Nanobody recognition of a WGR domain

A surface that mixes arginines with aromatic and aliphatic side chains poses a double problem: a partner must accommodate positive charges that are comfortable in water while fitting the nonpolar patches between them. The target here, a WGR domain-containing protein from Pseudomonadota, presents such a surface across its strands and an adjoining helix. All structures and outcomes below are computed estimates of the interface and its quality, and none has been tested by experiment.

Target sequence: MVARARWETVQRWYEAELVRDLLGDWVLMRRWGSKTSRQHGELSHLVAGEAEGRQFIERINLVRLRRKPAYWRVY

Starting nanobody: EVQLVESGGGVVQPGGSLRLSCAASGFTLSDYAMYWYRQAAGIERELIAAIESGGYTYYVDSVKGRFTISRDNSENTMYLQMNSLRAEDTGLYYCARGKDGIDISMFEEDFDSWGQGTLVTVSS

This is the structural model for those sequences.
């Protein structure tokens, strides 16, 4: 695990984690869900490198802050 | 001004295939995360597939390997190719536009626009 971020509302959560796998590939792992139900989802995909992965996390941050209700960043 | 029009639904036998279309107007489809939902009678809508502006796709487990979401940006149209259809796939299929180009979400309140739906019936 190289980088990690979490966003929340009162009722929801969203997480992103950038890792380098055993093959040396960079993977961005995204997960999201409800705090009050069992609804959740996940999506993992390759990124070209650490810089691209960190840029993707910062784009997620901008999106999360603009949601309604807005998410707040936990870490 | 923003419109989403689904088409391509119909009656098909189990094991068959259908291709649904979601024609978009009033916005550039590739700028937004786009979604397919389905609703069986008396049940809440369920997410089945999504595609981000960057091309990353998401599928729920029940359709993985059978359904493929895609888009044609020159036609401003999103598609859902449905193969190996089962009776449980019967329902009204909707497309929806998310608020942003990235960041797939399962929560309906995150969507700005919905189509009217196209009916898919899988019967033996």

Numbering runs sequentially along each chain, not by an antibody scheme. The nanobody makes contact through CDR2 (positions 52 to 58 in this account) and CDR3 (99 to 111). Every mutation is in the nanobody, and each design is made from and compared with the parent, the best design so far.

The first design, p.Ser105Thr/p.Glu109Leu, changes a CDR3 serine that grazes target Arg67 and a glutamate that forms a salt bridge with target Arg12. It scores far below the parent. No reliable pose emerges; the loss of a charge partner for Arg12 is a plausible cause, though the threonine may contribute.

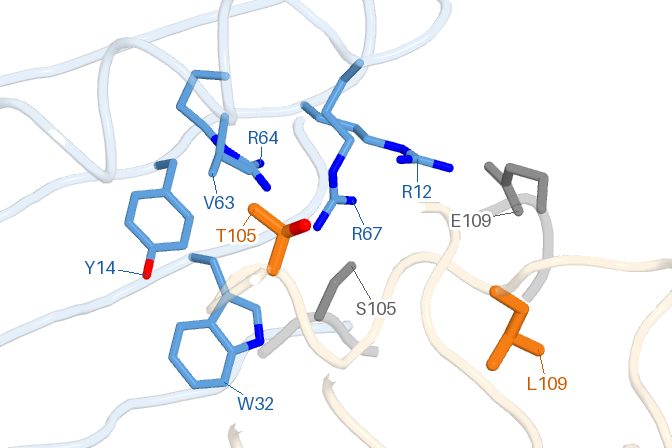
Mutations p.Ser105Thr/p.Glu109Leu are laid onto the parent's pose near target Arg12 and Arg67, with old side chains gray, new ones orange and target residues blue. Dashes in these pictures mark polar contacts in a single prediction; the text counts only contacts that most of the models share.

In p.Asp100Asn/p.Glu109Asp, the same glutamate changes along with Asp100, which rests against target Val63. This design also falls far below the parent and cannot be placed with confidence. The mutations look conservative, but one removes a charge and the other shortens a carboxylate's reach, and either could matter among arginines.

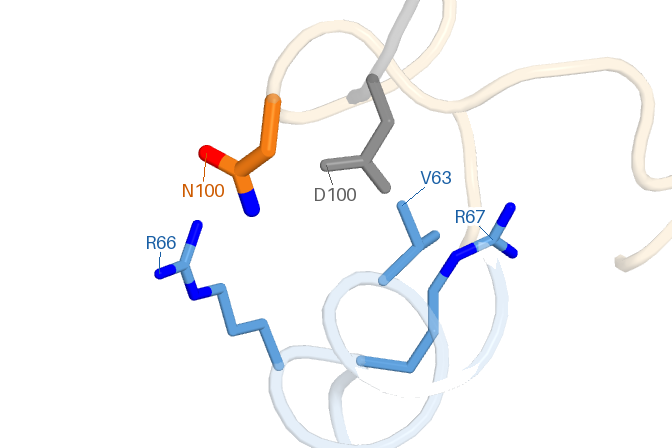
Mutation p.Asp100Asn is laid onto the parent's pose beside target Val63, Arg66 and Arg67.

The design p.Tyr56Asn/p.Met106Gln replaces a CDR2 tyrosine lying against target His45 and Phe56, and a CDR3 methionine lying against target Trp32 and His40. It scores above the parent, and both mutations carry forward. Asn56 still touches target His45, while Gln106 hydrogen bonds to the backbone of target His40. Amides may suit the polar groups of these strands, although neither mutation can be credited alone.

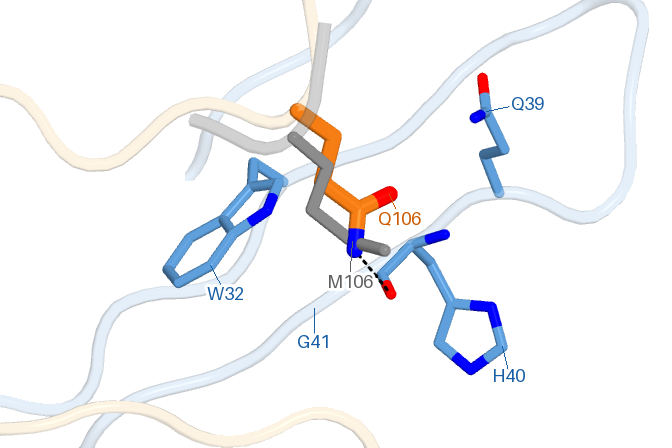
Mutation p.Met106Gln is shown with target Trp32, Gln39 and His40.

In p.Asp103Val/p.Phe107Trp, the outgoing aspartate touches target Val63 and pairs with Arg64 and Arg67, while the phenylalanine covers target Arg12, Gly33 and Ser34. The result scores below the parent. Val103 meets target Leu43, and Trp107 spreads onto target Trp32 and Gln39 and adds hydrogen bonds. The broader contact apparently fails to repay the lost salt bridges.

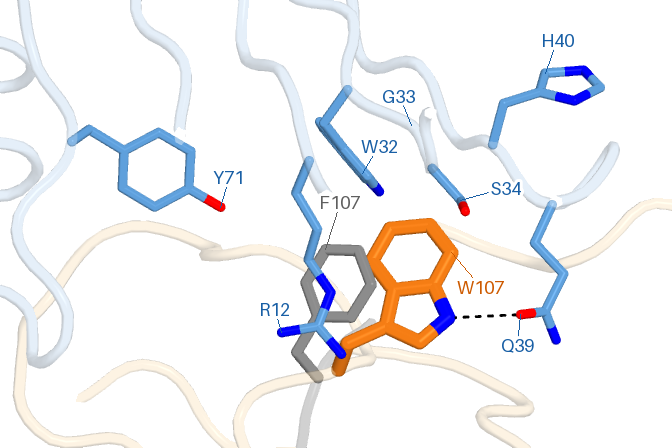
Mutation p.Phe107Trp appears among target Arg12, Trp32, Gly33, Ser34 and Gln39.

With p.Asp103Phe/p.Phe111Val, the same arginine-paired aspartate changes together with Phe111, which has no lasting target contact. This design scores above the parent and replaces it. Phe103 lies against target Trp32, and the backbone at binder positions 103 and 104 hydrogen bonds to target Arg30 and Tyr14, respectively. Binder Asn56 also gains a hydrogen bond to target His45. Closer seating against the strands may offset the aspartate's lost salt bridges, though Val111 could help indirectly.

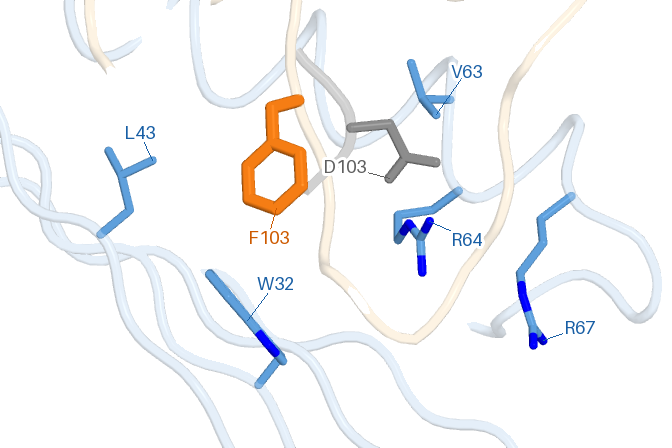
Mutation p.Asp103Phe is shown with target Trp32, Val63, Arg64 and Arg67.

The design p.Phe103Asp/p.Gln106Leu alters two residues that now engage target Trp32, the phenylalanine by packing and the glutamine by a hydrogen bond. It scores far below the parent, with no dependable pose. Since earlier parents accommodate Asp103, suspicion falls on Leu106, whose side chain cannot form hydrogen bonds.

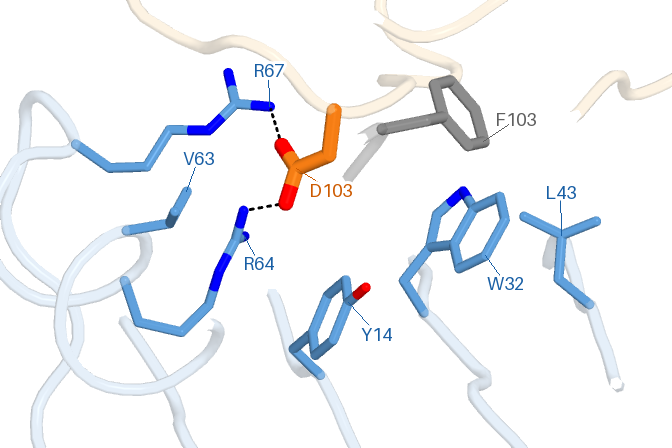
Mutation p.Phe103Asp is drawn near target Trp32, Arg64 and Arg67.

The same two neighbors of target Trp32 change in p.Phe103Trp/p.Gln106Leu. Again the design lands far below the parent, and its placement is uncertain. Leucine is the shared feature, although the larger ring may also interfere. The original methionine holds a pose without a hydrogen bond, so leucine's branched shape may matter as much as its lack of polarity.

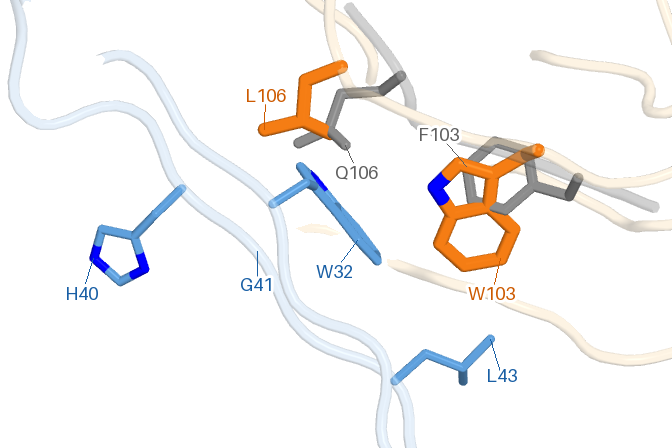
Mutations p.Phe103Trp/p.Gln106Leu appear with target Trp32, His40 and Leu43.

In p.Ser53Leu/p.Phe103Asp/p.Glu108Asp, the ring on target Trp32 changes along with a CDR2 serine that brushes target Arg59 and a glutamate that pairs with target Arg64 and Arg67 and hydrogen bonds to Tyr71. The design scores below the parent. Asp103 recovers its two salt bridges, but neither Leu53 nor Asp108 holds a contact, and binder Ile102 leaves target Ile60 and Val63. The loop seems to exchange one arginine partner for another while losing nonpolar packing.

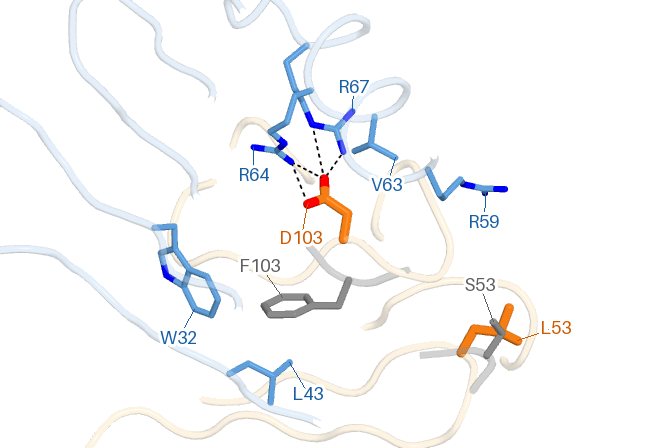
Mutations p.Ser53Leu/p.Phe103Asp are shown with target Trp32, Arg59, Arg64 and Arg67.

The design p.Ile102Trp/p.Ile104Phe enlarges two CDR3 residues. Ile102 sits on the target helix against Phe56, Arg59, Ile60 and Val63, and Ile104 touches target Tyr14 and Val63. The pair scores far below the parent. Trp102 retains only target Phe56 and Arg59, while Phe104 keeps its backbone hydrogen bond and packs against target Ile60 and Val63. Flat rings probably follow this surface less closely than compact aliphatic groups.

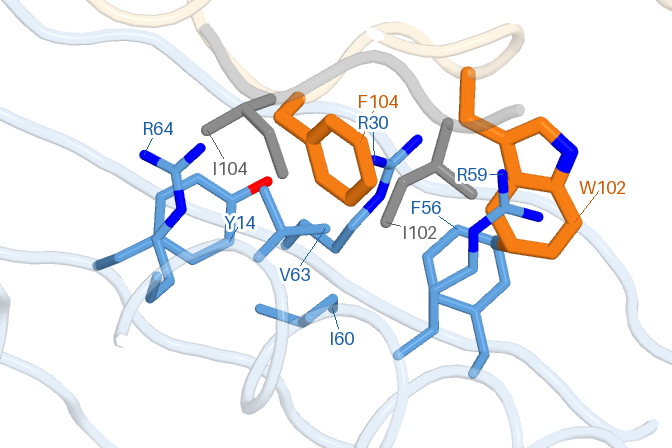
Mutations p.Ile102Trp/p.Ile104Phe appear with target Tyr14, Phe56, Arg59, Ile60 and Val63.

In p.Ser53Asp/p.Asn56Asp/p.Phe107Tyr, the changes fall on the serine near target Arg59, the asparagine bonded to target His45, and the ring that now touches target Arg12, Trp32, Gln39 and His40. The design comes out far below the parent. Without a trustworthy pose, contacts offer no explanation, though two new acids near binder Glu52 might overcrowd CDR2 with negative charge.

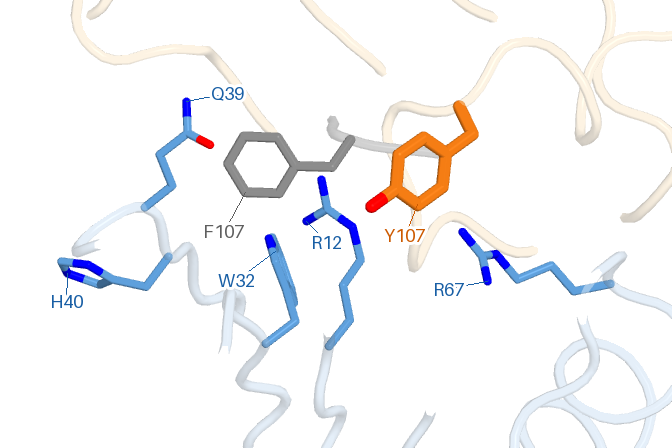
Mutation p.Phe107Tyr is laid onto the parent's pose among target Arg12, Trp32, Gln39 and His40.

The isoleucines facing the target's helix and Tyr14 change again in p.Ile102Glu/p.Ile104Met. This design scores below the parent. Glu102 pairs with target Arg59 and touches Phe56, leaving target Ile60 and Val63 to Met104, while binder Glu108 loses its bonds to target Arg64 and Tyr71. The new salt bridge appears insufficient to replace the isoleucine's fit.

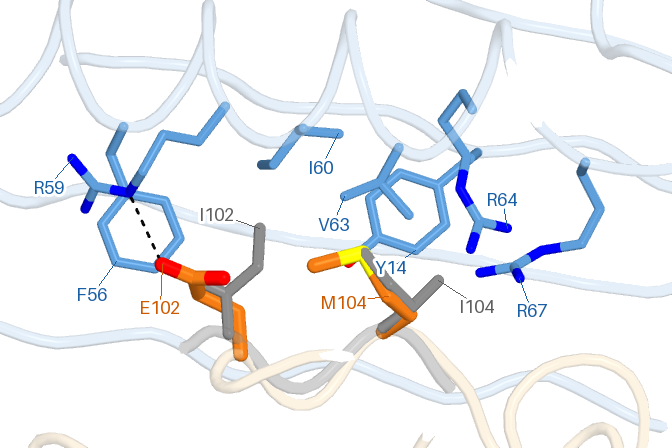
Mutations p.Ile102Glu/p.Ile104Met are drawn with target Tyr14, Phe56, Arg59, Ile60 and Val63.

The design p.Gly101Thr/p.Phe103Pro/p.Glu108Asn replaces a glycine at the fringe of target Arg59, the ring on target Trp32, and the acid serving target Arg64 and Arg67. It scores far below the parent. Thr101 hydrogen bonds to Arg59 and Pro103 meets target Tyr14, Ile60 and Val63, but the backbone bond to target Arg30 disappears and Asn108 holds no contact. Lost charge and proline's constrained backbone are both plausible causes.

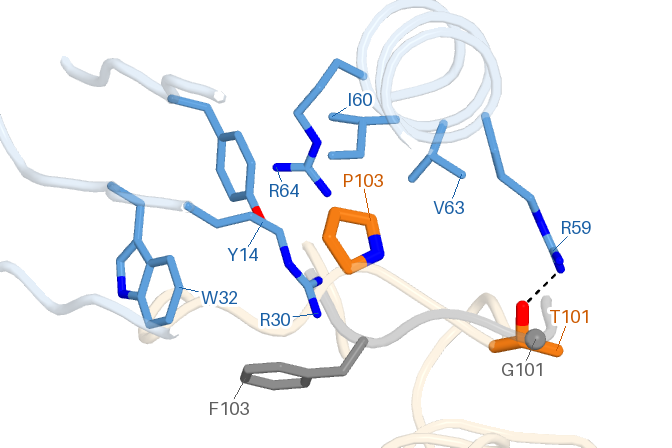
Mutations p.Gly101Thr/p.Phe103Pro are shown with target Tyr14, Arg30, Trp32 and Arg59.

In p.Ser53Asp/p.Asn56Gln/p.Ile102Thr, the old residues respectively skim target Arg59, bond to target His45 and pack along the helix. The combination falls far below the parent. Asp53 and Thr102 both make polar contacts with Arg59, but the threonine misses target Ile60 and Val63, and Gln56 trades His45 for target Leu43. Satisfying an arginine seems poor compensation for these losses.

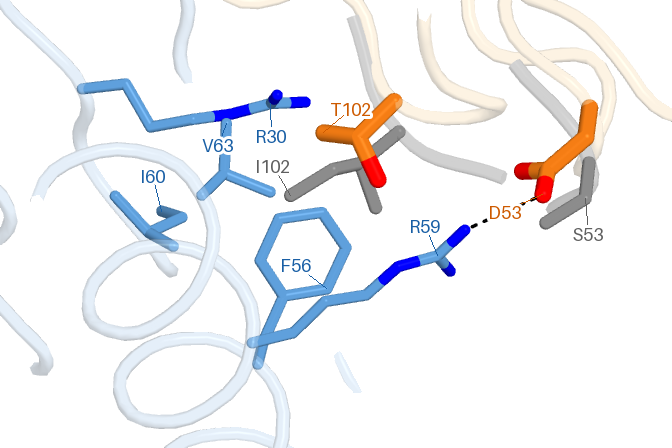
Mutations p.Ser53Asp/p.Ile102Thr appear beside target Phe56, Arg59, Ile60 and Val63.

The design p.Asn56Tyr/p.Lys99Arg/p.Ser105Pro changes the partner of target His45, a lysine in marginal contact with target Arg66, and a serine now against target Trp32. It scores far below the parent. Tyr56 bonds to the backbone of target Leu46, Arg99 finds no stable partner, and Pro105 touches target Tyr14 and Trp32. Binder positions 103 and 104 lose their backbone hydrogen bonds, suggesting that the neighboring proline distorts the loop.

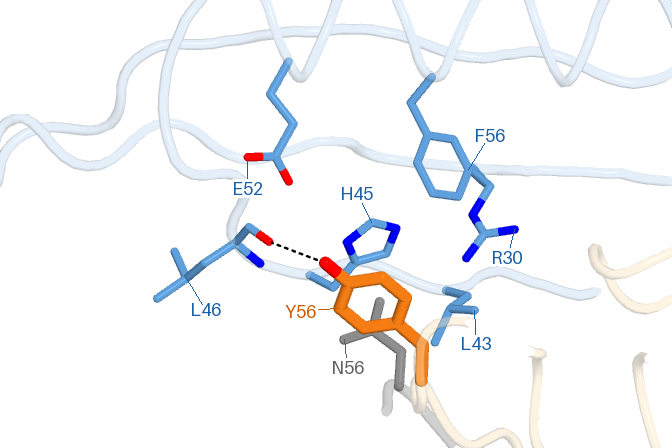
Mutation p.Asn56Tyr is shown with target His45, Leu46 and Phe56.

Two aromatic residues change in p.Tyr58Leu/p.Phe107Glu: both touch target Trp32, and the phenylalanine also reaches target Arg12, Gln39 and His40. The design ends up far below the parent. Leu58 stays on Trp32, while Glu107 pairs with target Arg12 and Arg67 and hydrogen bonds to Tyr71. These polar gains may be worth less than aromatic coverage of the strands.

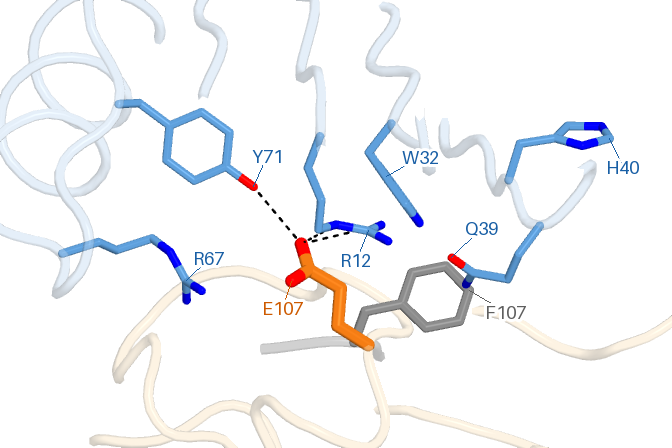
Mutation p.Phe107Glu is drawn among target Arg12, Trp32, Arg67 and Tyr71.

In p.Ser53Asp/p.Tyr58Phe/p.Ile102Phe, the serine near target Arg59, the tyrosine on target Trp32 and the isoleucine on the helix change together. The result scores far below the parent. Asp53 pairs with Arg59, Phe58 keeps Trp32, and Phe102 gains target Arg30 but loses Val63. These modest changes do not readily explain so large a drop.

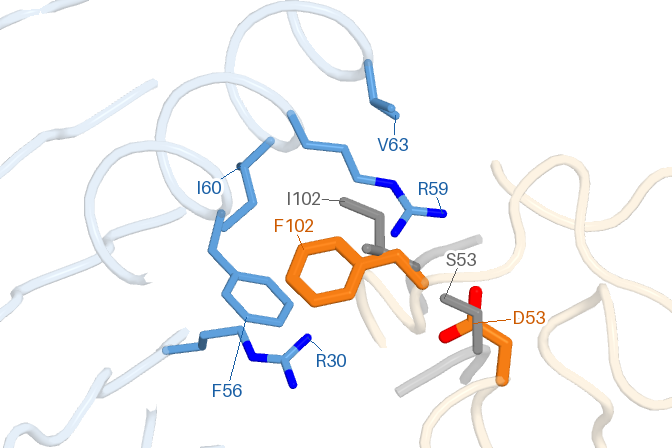
Mutations p.Ser53Asp/p.Ile102Phe appear with target Arg30, Phe56, Arg59 and Val63.

The design p.Asn56Asp/p.Gln106Leu replaces the amides that hydrogen bond to target His45 and Trp32. It scores far below the parent and yields no credible pose. Each mutation has accompanied that outcome before, which casts doubt on both without separating their effects.

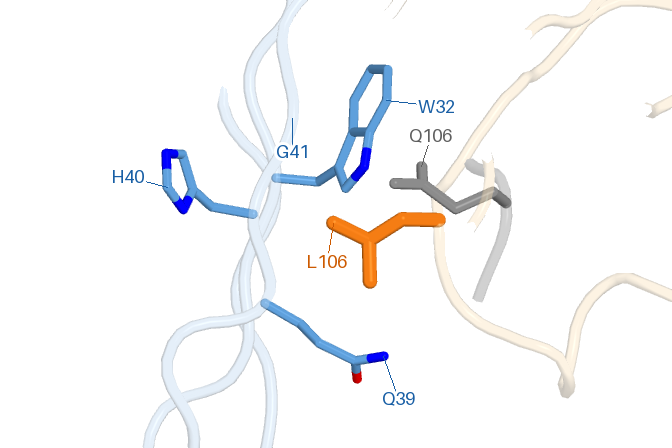
Mutation p.Gln106Leu is shown near target Trp32, Gln39 and His40.

In p.Gly101Glu/p.Phe103Asp/p.Phe107Tyr, the old residues are the glycine beside target Arg59, the ring on target Trp32, and the ring spanning target Arg12, Trp32, Gln39 and His40. The design scores above the parent, and all three mutations carry forward. The pose shifts: Glu101 pairs with Arg59, Asp103 with target Arg64 and Arg67, and Tyr107 rests on Arg12. Binder Asp100 gains a salt bridge to Arg67, while Ile104 moves from target Tyr14 and Val63 onto Trp32 and Leu43. The likely advantage is that acids engage the arginines along the helix while Trp32 stays covered.

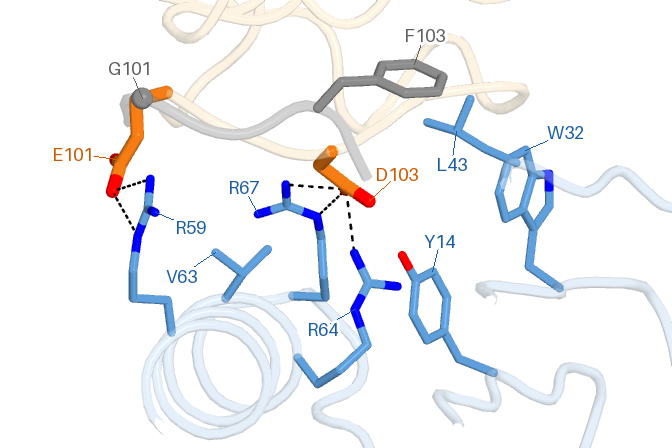
Mutations p.Gly101Glu/p.Phe103Asp are drawn with target Trp32, Arg59, Arg64 and Arg67.

The design p.Glu101Phe/p.Ile102Glu reverses the order of an acid, paired with target Arg59, and a nonpolar residue, packed against the helix. It scores far below the parent, and no pose can be assigned with confidence. Net charge is unchanged, so the placement of charged and nonpolar groups probably matters more than their sum.

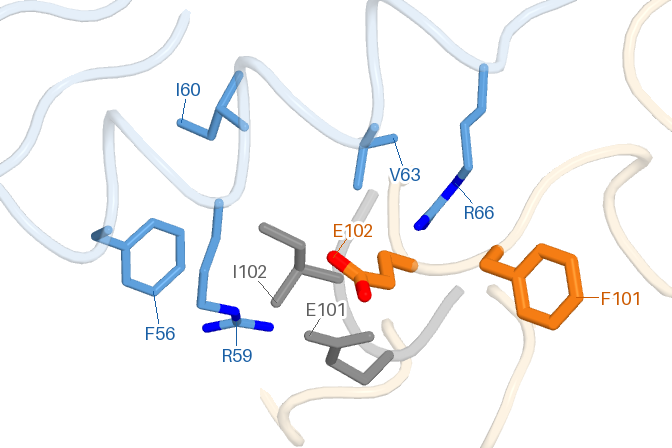
Mutations p.Glu101Phe/p.Ile102Glu appear with target Phe56, Arg59, Ile60 and Val63.

The best design overall is p.Tyr56Asn/p.Gly101Glu/p.Met106Gln/p.Phe107Tyr/p.Phe111Val, with position 103 back at its original aspartate. It scores far above the starting nanobody, and its interface is predicted with confidence.

Final nanobody: EVQLVESGGGVVQPGGSLRLSCAASGFTLSDYAMYWYRQAAGIERELIAAIESGGNTYYVDSVKGRFTISRDNSENTMYLQMNSLRAEDTGLYYCARGKDEIDISQYEEDVDSWGQGTLVTVSS

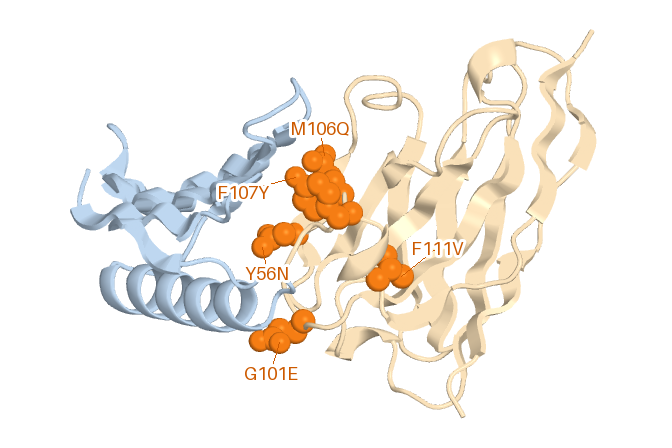
The final complex shows the target in pale blue and the nanobody in pale orange, with side chains that differ from the start as orange spheres.

The predictions favor an acidic CDR3 built around compact nonpolar anchors. Binder Asp100, Glu101, Asp103 and Asp110 together engage target Arg59, Arg64, Arg66 and Arg67, while binder Glu109 and Glu52 pair with target Arg12 and Arg30, respectively. Isoleucine at 102 fits the target helix, and isoleucine at 104 covers target Trp32 and Leu43. Around these, the models favor neutral amides at binder positions 56 and 106, bonded to target His45 and Trp32, and aromatic rings at 58 and 107, against target Trp32 and Arg12. Position 103 depends on its neighbors, accepting either phenylalanine against the strands or aspartate against the arginines.

Because every design combines mutations, the warnings are inferences. The predictions disfavor aromatic or polar replacements for binder Ile102, leucine at 106, aspartate at 53 or 56, proline at 103 or 105, and shortening or neutralizing Glu108 or Glu109. An added salt bridge is no guarantee of better predicted binding, particularly when it comes at the expense of nonpolar packing.